How can a small helical protein grip a surface where oily and polar groups lie side by side? This site on tetrapod 5-hydroxyisourate hydrolase has strands bearing leucines, prolines and histidines, bordered by loops with hydroxyls and charges. A binder must cover the nonpolar parts while compensating any polar group it takes away from water.

The target: MAFCAVSPATGPWLSGTEDSQADSMSDAGNGSLTTHVLNTVTGLPAAGLVIRLDQLVEPGPQWRELAQRYTDTDGRCQPLLAAGQAKAGTYKLRFETAPYWQGLGHTSFYPYVEVIFTITDPAQKLHVPLLISPYSYTTYRGS

The starting 65-residue minibinder: MSDLARRMTVLVEKLVKYDAGFSEGLARRILSKFMPVGSEDFLLVELEAKRMIAEEARRRRAAAQ

Predicted complex (target, then binder):
Amino acid sequence: MAFCAVSPATGPWLSGTEDSQADSMSDAGNGSLTTHVLNTVTGLPAAGLVIRLDQLVEPGPQWRELAQRYTDTDGRCQPLLAAGQAKAGTYKLRFETAPYWQGLGHTSFYPYVEVIFTITDPAQKLHVPLLISPYSYTTYRGS
Amino acid sequence: MSDLARRMTVLVEKLVKYDAGFSEGLARRILSKFMPVGSEDFLLVELEAKRMIAEEARRRRAAAQ
């Protein structure tokens, strides 16, 4: 179970009772945002890669961090949005790819990769994978 | 099979497993970024991708009970 402790400057109840791991084991029917990171040099999952999810504070230009995850040995992580957390809006996934490559002895052309997208139907499940090499990346919208 | 073809086969296997909408067309587009379309490696991995996609579709139908 994960509790988000809140600062004294914000409400103490933002996510104090929710367990994000339980949400990752459930396709509860309200939008779930998932990802998968694959290393195209090896053909294997990219493990230990940091992923951050931000939501645009409308009308911008500021972003609010919603989640930070690490990829596991299968290149996956807990869902970036749990059931009931998805809302229509603009989101940004930030993949910390350069530290990942540096740990493998490669120099990345990209210091990081950001994928910006819009959720219009928060009830729809979204899968946004990233295929990476030190010099290219590919993403697409899956399900 | 070359080492590149083996790596791309493993990569496609993971994509098929975790993306319910993964298709033969997407597989071909991804593979074309790593090997010449129509090369021996491309054709071998494309054939394996088709097999894996069909098998996963059957597995998902069976599990829908």

All structures here are predictions, and every verdict on binding is drawn from them rather than from experiment. Each design is made from and compared with the reference, the best sequence so far.

Q: The binder's loop residue Asp19 lies against target His127 and Gly142 and hydrogen-bonds to Tyr140 and the Ser143 backbone. What does Asp19Glu do?

A: The predicted effect is strongly negative. No reliable binding arrangement emerges. Since the charge is unchanged, the extra methylene may misplace the carboxylate.

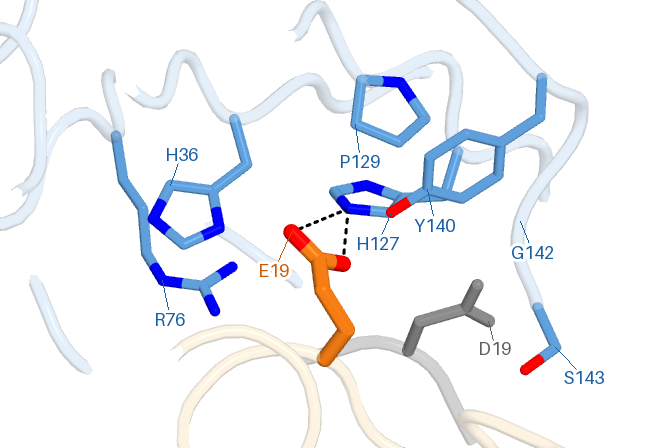
Asp19Glu, with the old side chain gray, the new one orange, and target residues including His127, Tyr140 and Ser143 blue. Dashes in these pictures mark polar contacts in a single prediction; the text counts only contacts that most of the models share.

Q: Binder Tyr18, in helix 1, touches target His36, Asp74 and Arg76, hydrogen-bonding to Asp74. Binder Leu26, in helix 2, touches target Tyr140. How does Tyr18Ser with Leu26Tyr fare?

A: The pair is predicted to destabilize the complex greatly, leaving the binder's placement uncertain. Losing one ring or crowding in the other could be responsible.

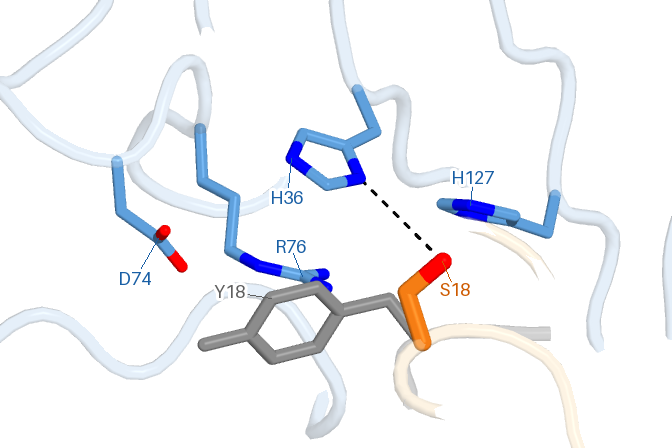
Tyr18Ser beside target His36, Asp74 and Arg76.

Q: What if Asp19Gly removes the side chain that reaches target Tyr140 and Ser143?

A: A large negative effect is predicted, with no dependable docking. Glycine offers no side-chain hydrogen bonds and may also loosen the loop.

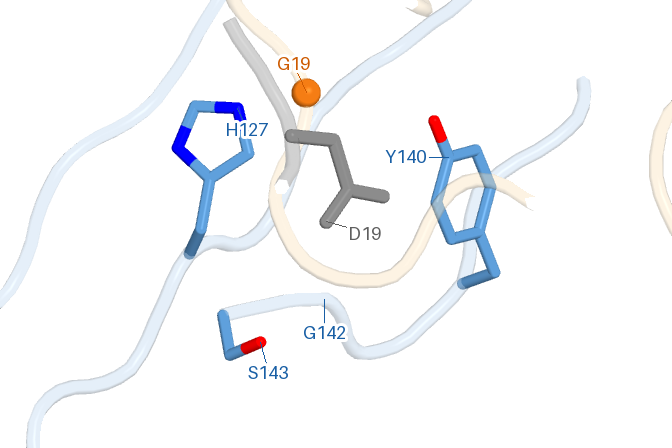
Asp19Gly overlaid on the reference pose, near target His127, Tyr140 and Ser143.

Q: Lys14, in binder helix 1, rests on target Leu38 and Pro45 and forms a salt bridge with Asp74. What follows from Lys14Gln?

A: It is predicted to stabilize the complex greatly and becomes the reference. Glutamine keeps both nonpolar contacts without the salt bridge, while binder Leu11 and Leu15 lose target Thr40 and Leu131, respectively. These contacts do not explain the gain; perhaps a neutral amide is cheaper to bury here than a charge.

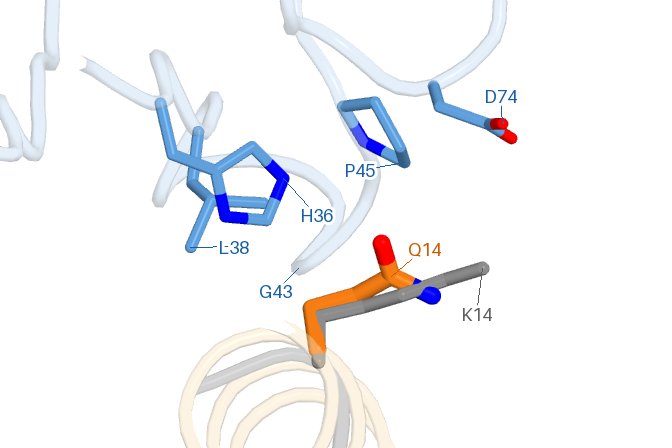
Lys14Gln with target Leu38, Pro45 and Asp74.

Q: Leu11, in binder helix 1, now touches target Leu38 and Gly43, sharing a backbone hydrogen bond with the latter. What about Leu11Lys?

A: The predicted effect is sharply negative, and no convincing complex forms. This leucine-lined patch probably cannot compensate a buried charge.

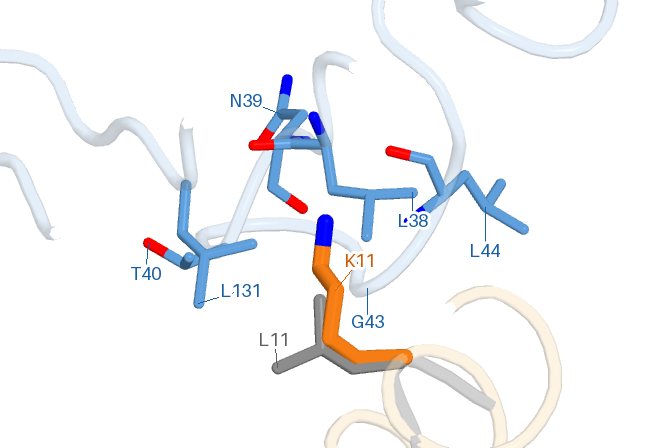
Leu11Lys overlaid on the reference pose, near target Leu38, Gly43 and Leu131.

Q: Binder Gln14 sits against target Leu38 and Pro45. How does Gln14Glu compare?

A: It is predicted to destabilize the complex. Both contacts persist, and binder Leu15 regains target Leu131, so charge is the likelier cause: the carboxylate lies by nonpolar groups and near target Asp74.

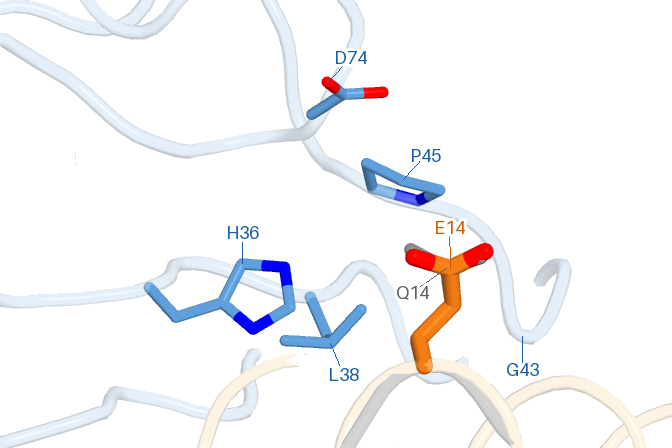
Gln14Glu with target Leu38, Pro45 and Asp74.

Q: Arg7, in binder helix 1, hydrogen-bonds to the target's Val41 backbone and touches Thr42. Binder Asp19 currently meets target His127, Gly142 and Ser143. What do Arg7Leu and Asp19Ala do together?

A: Their predicted effect is strongly negative, with no settled binding mode. Losing the aspartate may suffice, so the arginine's share is unknown.

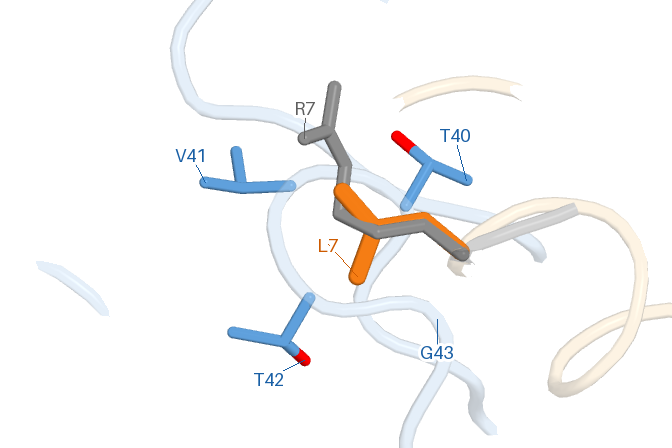
Arg7Leu overlaid on the reference pose, near target Val41 and Thr42.

Q: Binder Leu26 leans on target Tyr140. What happens when Leu26Ile moves the side chain's branch point?

A: The predicted effect is positive, and this design becomes the reference. Isoleucine keeps the contact, and binder Asp19 recovers its hydrogen bond to target Tyr140. The new shape may seat that ring better.

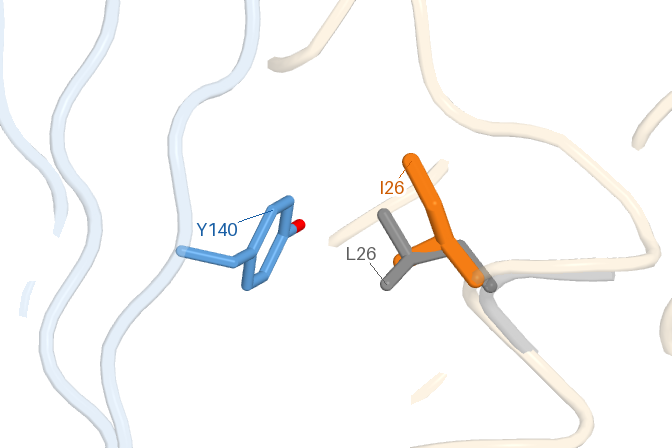
Leu26Ile beside target Tyr140.

Q: Ser23, in the binder's loop, has no lasting contact with the target. Does Ser23Thr matter?

A: The predicted effect is about neutral, and serine stays. Threonine finds no steady partner either, which probably explains the result.

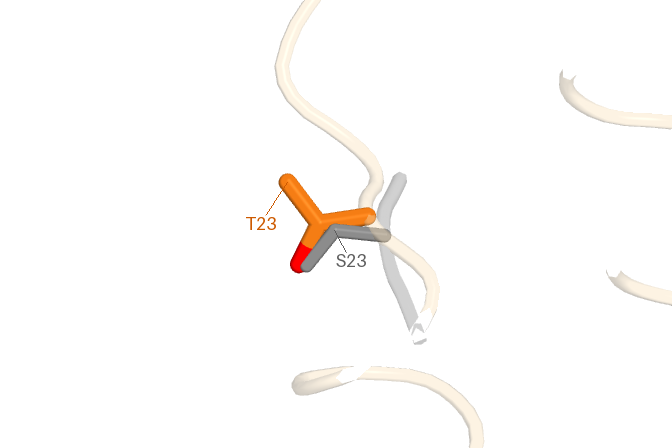
Ser23Thr, with no target residue close enough to draw.

Q: Lys33, in binder helix 2, touches target Thr138. What comes of Lys33Ser?

A: Predicted stability is essentially unchanged, and the reference stands. The contact disappears, suggesting that it contributes little.

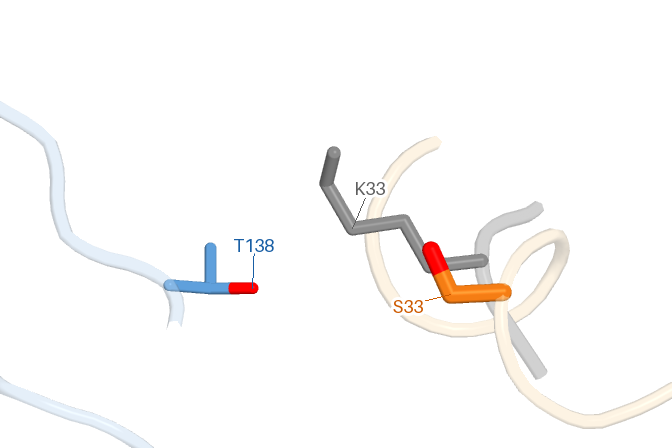
Lys33Ser beside target Thr138.

Q: Binder Leu11 meets target Leu38 and Gly43, and the backbone of binder loop residue Gly21 hydrogen-bonds to target Ser143. How do Leu11Tyr and Gly21Ser fare?

A: They are predicted to destabilize the complex severely, and the binder cannot be placed reliably. Tyrosine may be too bulky, or the loop may need glycine's flexibility.

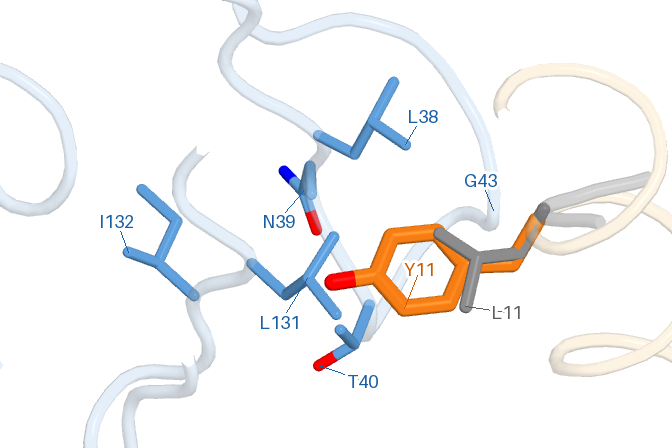
Leu11Tyr with target Leu38, Gly43 and Leu131.

Q: Binder Asp19 bonds to target Tyr140 and Ser143, while Phe34, in binder helix 2, touches target Thr40. What about Asp19Leu with Phe34Met?

A: The predicted effect is heavily negative, without a credible docked structure. Leucine's inability to make those hydrogen bonds is a plausible cause, though methionine's role cannot be separated.

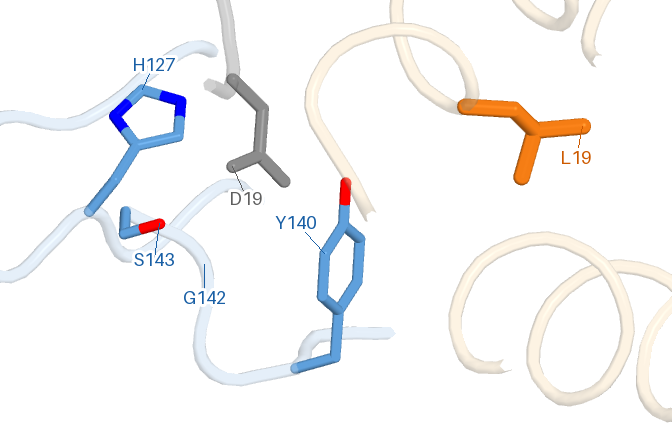
Asp19Leu overlaid on the reference pose, near target His127, Tyr140 and Ser143.

Q: Asp19Asn swaps the carboxylate facing target His127, Tyr140 and Ser143 for a similarly sized amide. What results?

A: Strong destabilization is predicted, and the binding geometry becomes uncertain. The position seems to need the charge, or both acceptor oxygens, as well as the size.

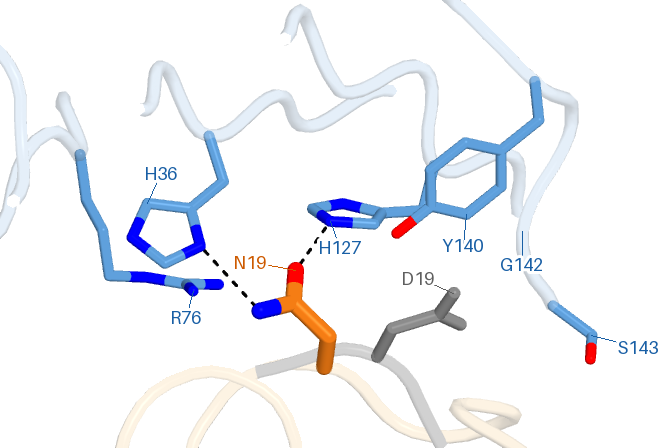
Asp19Asn with target His127, Tyr140 and Ser143.

Q: Binder Arg7 engages target Val41 and Thr42, and binder Asp19 engages target Tyr140 and Ser143. How does Arg7Phe with Asp19Ala compare?

A: The predicted effect is very negative, with no trustworthy pose. Both side chains give up hydrogen bonding, so the loss cannot be pinned on phenylalanine.

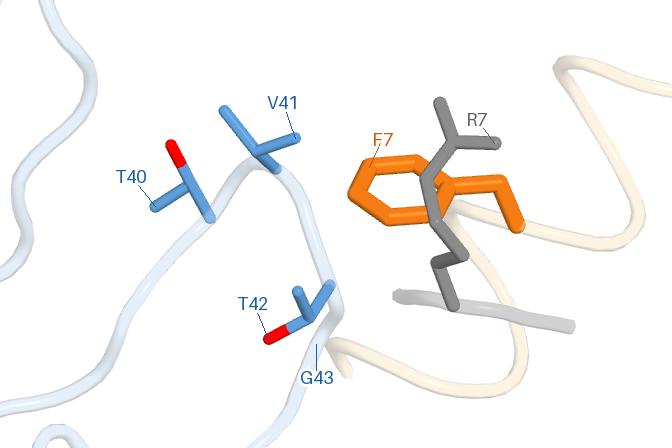
Arg7Phe near target Val41 and Thr42.

Q: Leu15, in binder helix 1, touches target Leu38, and binder Phe34 touches target Thr40. What do Leu15Phe and Phe34Glu bring?

A: They are predicted to destabilize the complex greatly. The new phenylalanine reaches target Leu38, Pro129, Leu131 and Tyr140, but the glutamate only grazes Thr40. Binder Met8 gains target Thr40, while binder Tyr18 and Ile30 lose target His127 and Tyr140, respectively. The larger ring may displace its neighbors, or the charge may be unwelcome.

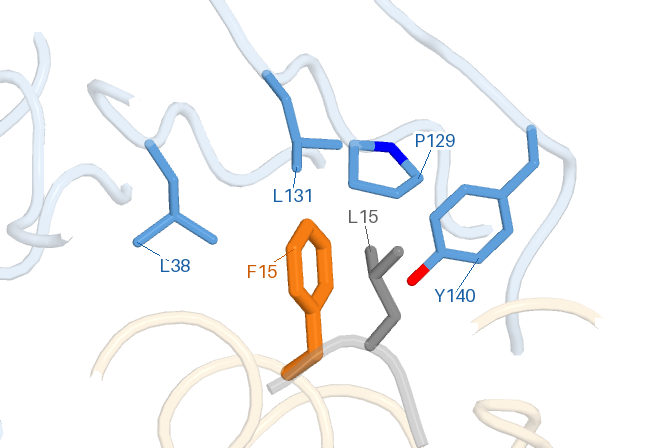
Leu15Phe among target Leu38, Pro129, Leu131 and Tyr140.

Q: With Gln14 and Ile26 in the binder, its Asp19 bonds to target Tyr140 and Ser143. What does Asp19Glu do in this setting?

A: The predicted effect is again strongly negative, with no well-defined complex. The apparent limit on length survives the changes elsewhere.

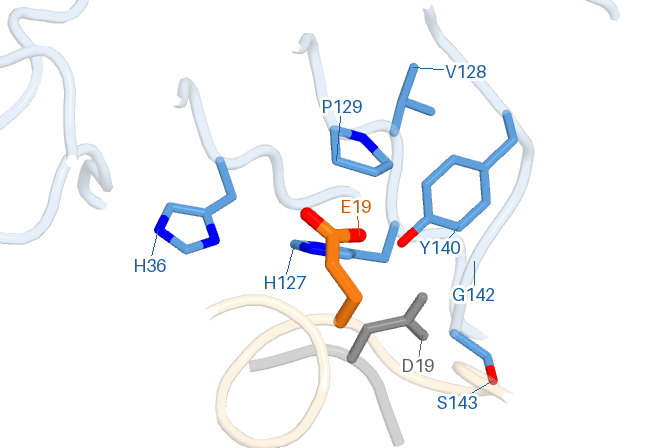
Asp19Glu overlaid on the reference pose, near target His127, Tyr140 and Ser143.

Q: Val10, in binder helix 1, just brushes target Gly43 and Leu44, and Arg29, in binder helix 2, has no regular target partner. What follows from Val10Arg with Arg29Trp?

A: The pair is predicted to stabilize the complex and becomes the reference. The new arginine lies along target Gly43 and Leu44 and hydrogen-bonds to the Thr42 backbone, while the tryptophan covers target Thr138 and Tyr140. Binder Leu11 trades packing against target Gly43 for a backbone hydrogen bond. Either replacement, or both, may help by widening the interface.

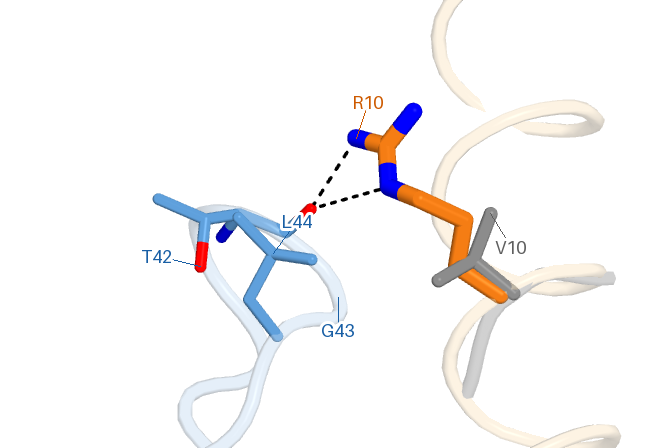
Val10Arg with target Thr42, Gly43 and Leu44.

Q: Binder Tyr18 contacts target His36, Asp74 and Arg76, hydrogen-bonding to Asp74 and, through its own backbone, to His127. How does Tyr18Gln fare?

A: A large negative effect is predicted. Glutamine still touches target His36 and Arg76 and bonds to the latter, and binder Leu15 gains target Tyr140, but the links to target Asp74 and His127 vanish. A flexible amide probably cannot match the ring's breadth and reach.

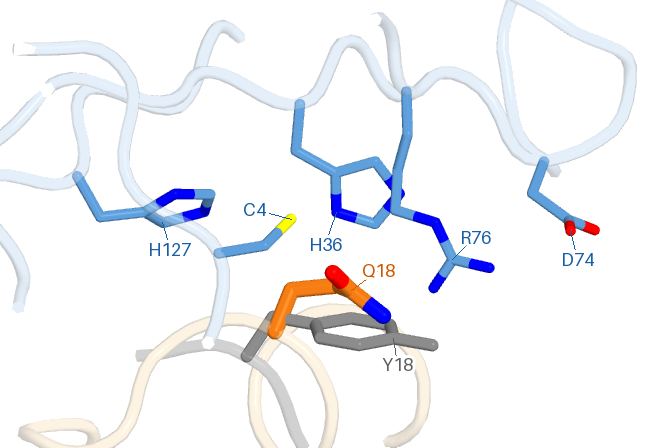
Tyr18Gln with target His36, Asp74, Arg76 and His127.

The best design carries Val10Arg, Lys14Gln, Leu26Ile and Arg29Trp. Its interface is confidently modelled, and the predicted effect relative to the start is strongly positive.

Its sequence: MSDLARRMTRLVEQLVKYDAGFSEGIARWILSKFMPVGSEDFLLVELEAKRMIAEEARRRRAAAQ

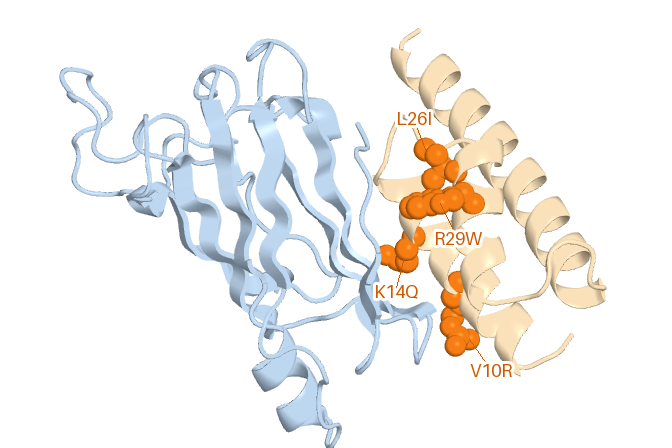
The final complex, with the target pale blue, the binder pale orange and the side chains that differ from the start as orange spheres.

The predictions favor a binder with aspartate at 19, bonding to target Tyr140 and Ser143, and tyrosine at 18, spanning target His36, Asp74 and Arg76. Over target Leu38, they prefer leucine at binder position 11 and neutral glutamine at 14. Against target Tyr140, they prefer isoleucine to leucine at 26. Binder Arg10 and Trp29 are favored as a pair. The case for keeping binder Arg7, Leu15, Gly21 and Phe34 rests only on combined replacements, while positions 23 and 33 tolerate the small polar residues tried. The predictions argue against placing a charge at 11 or 14, removing the ring at 18, or changing the length or charge of the side chain at 19.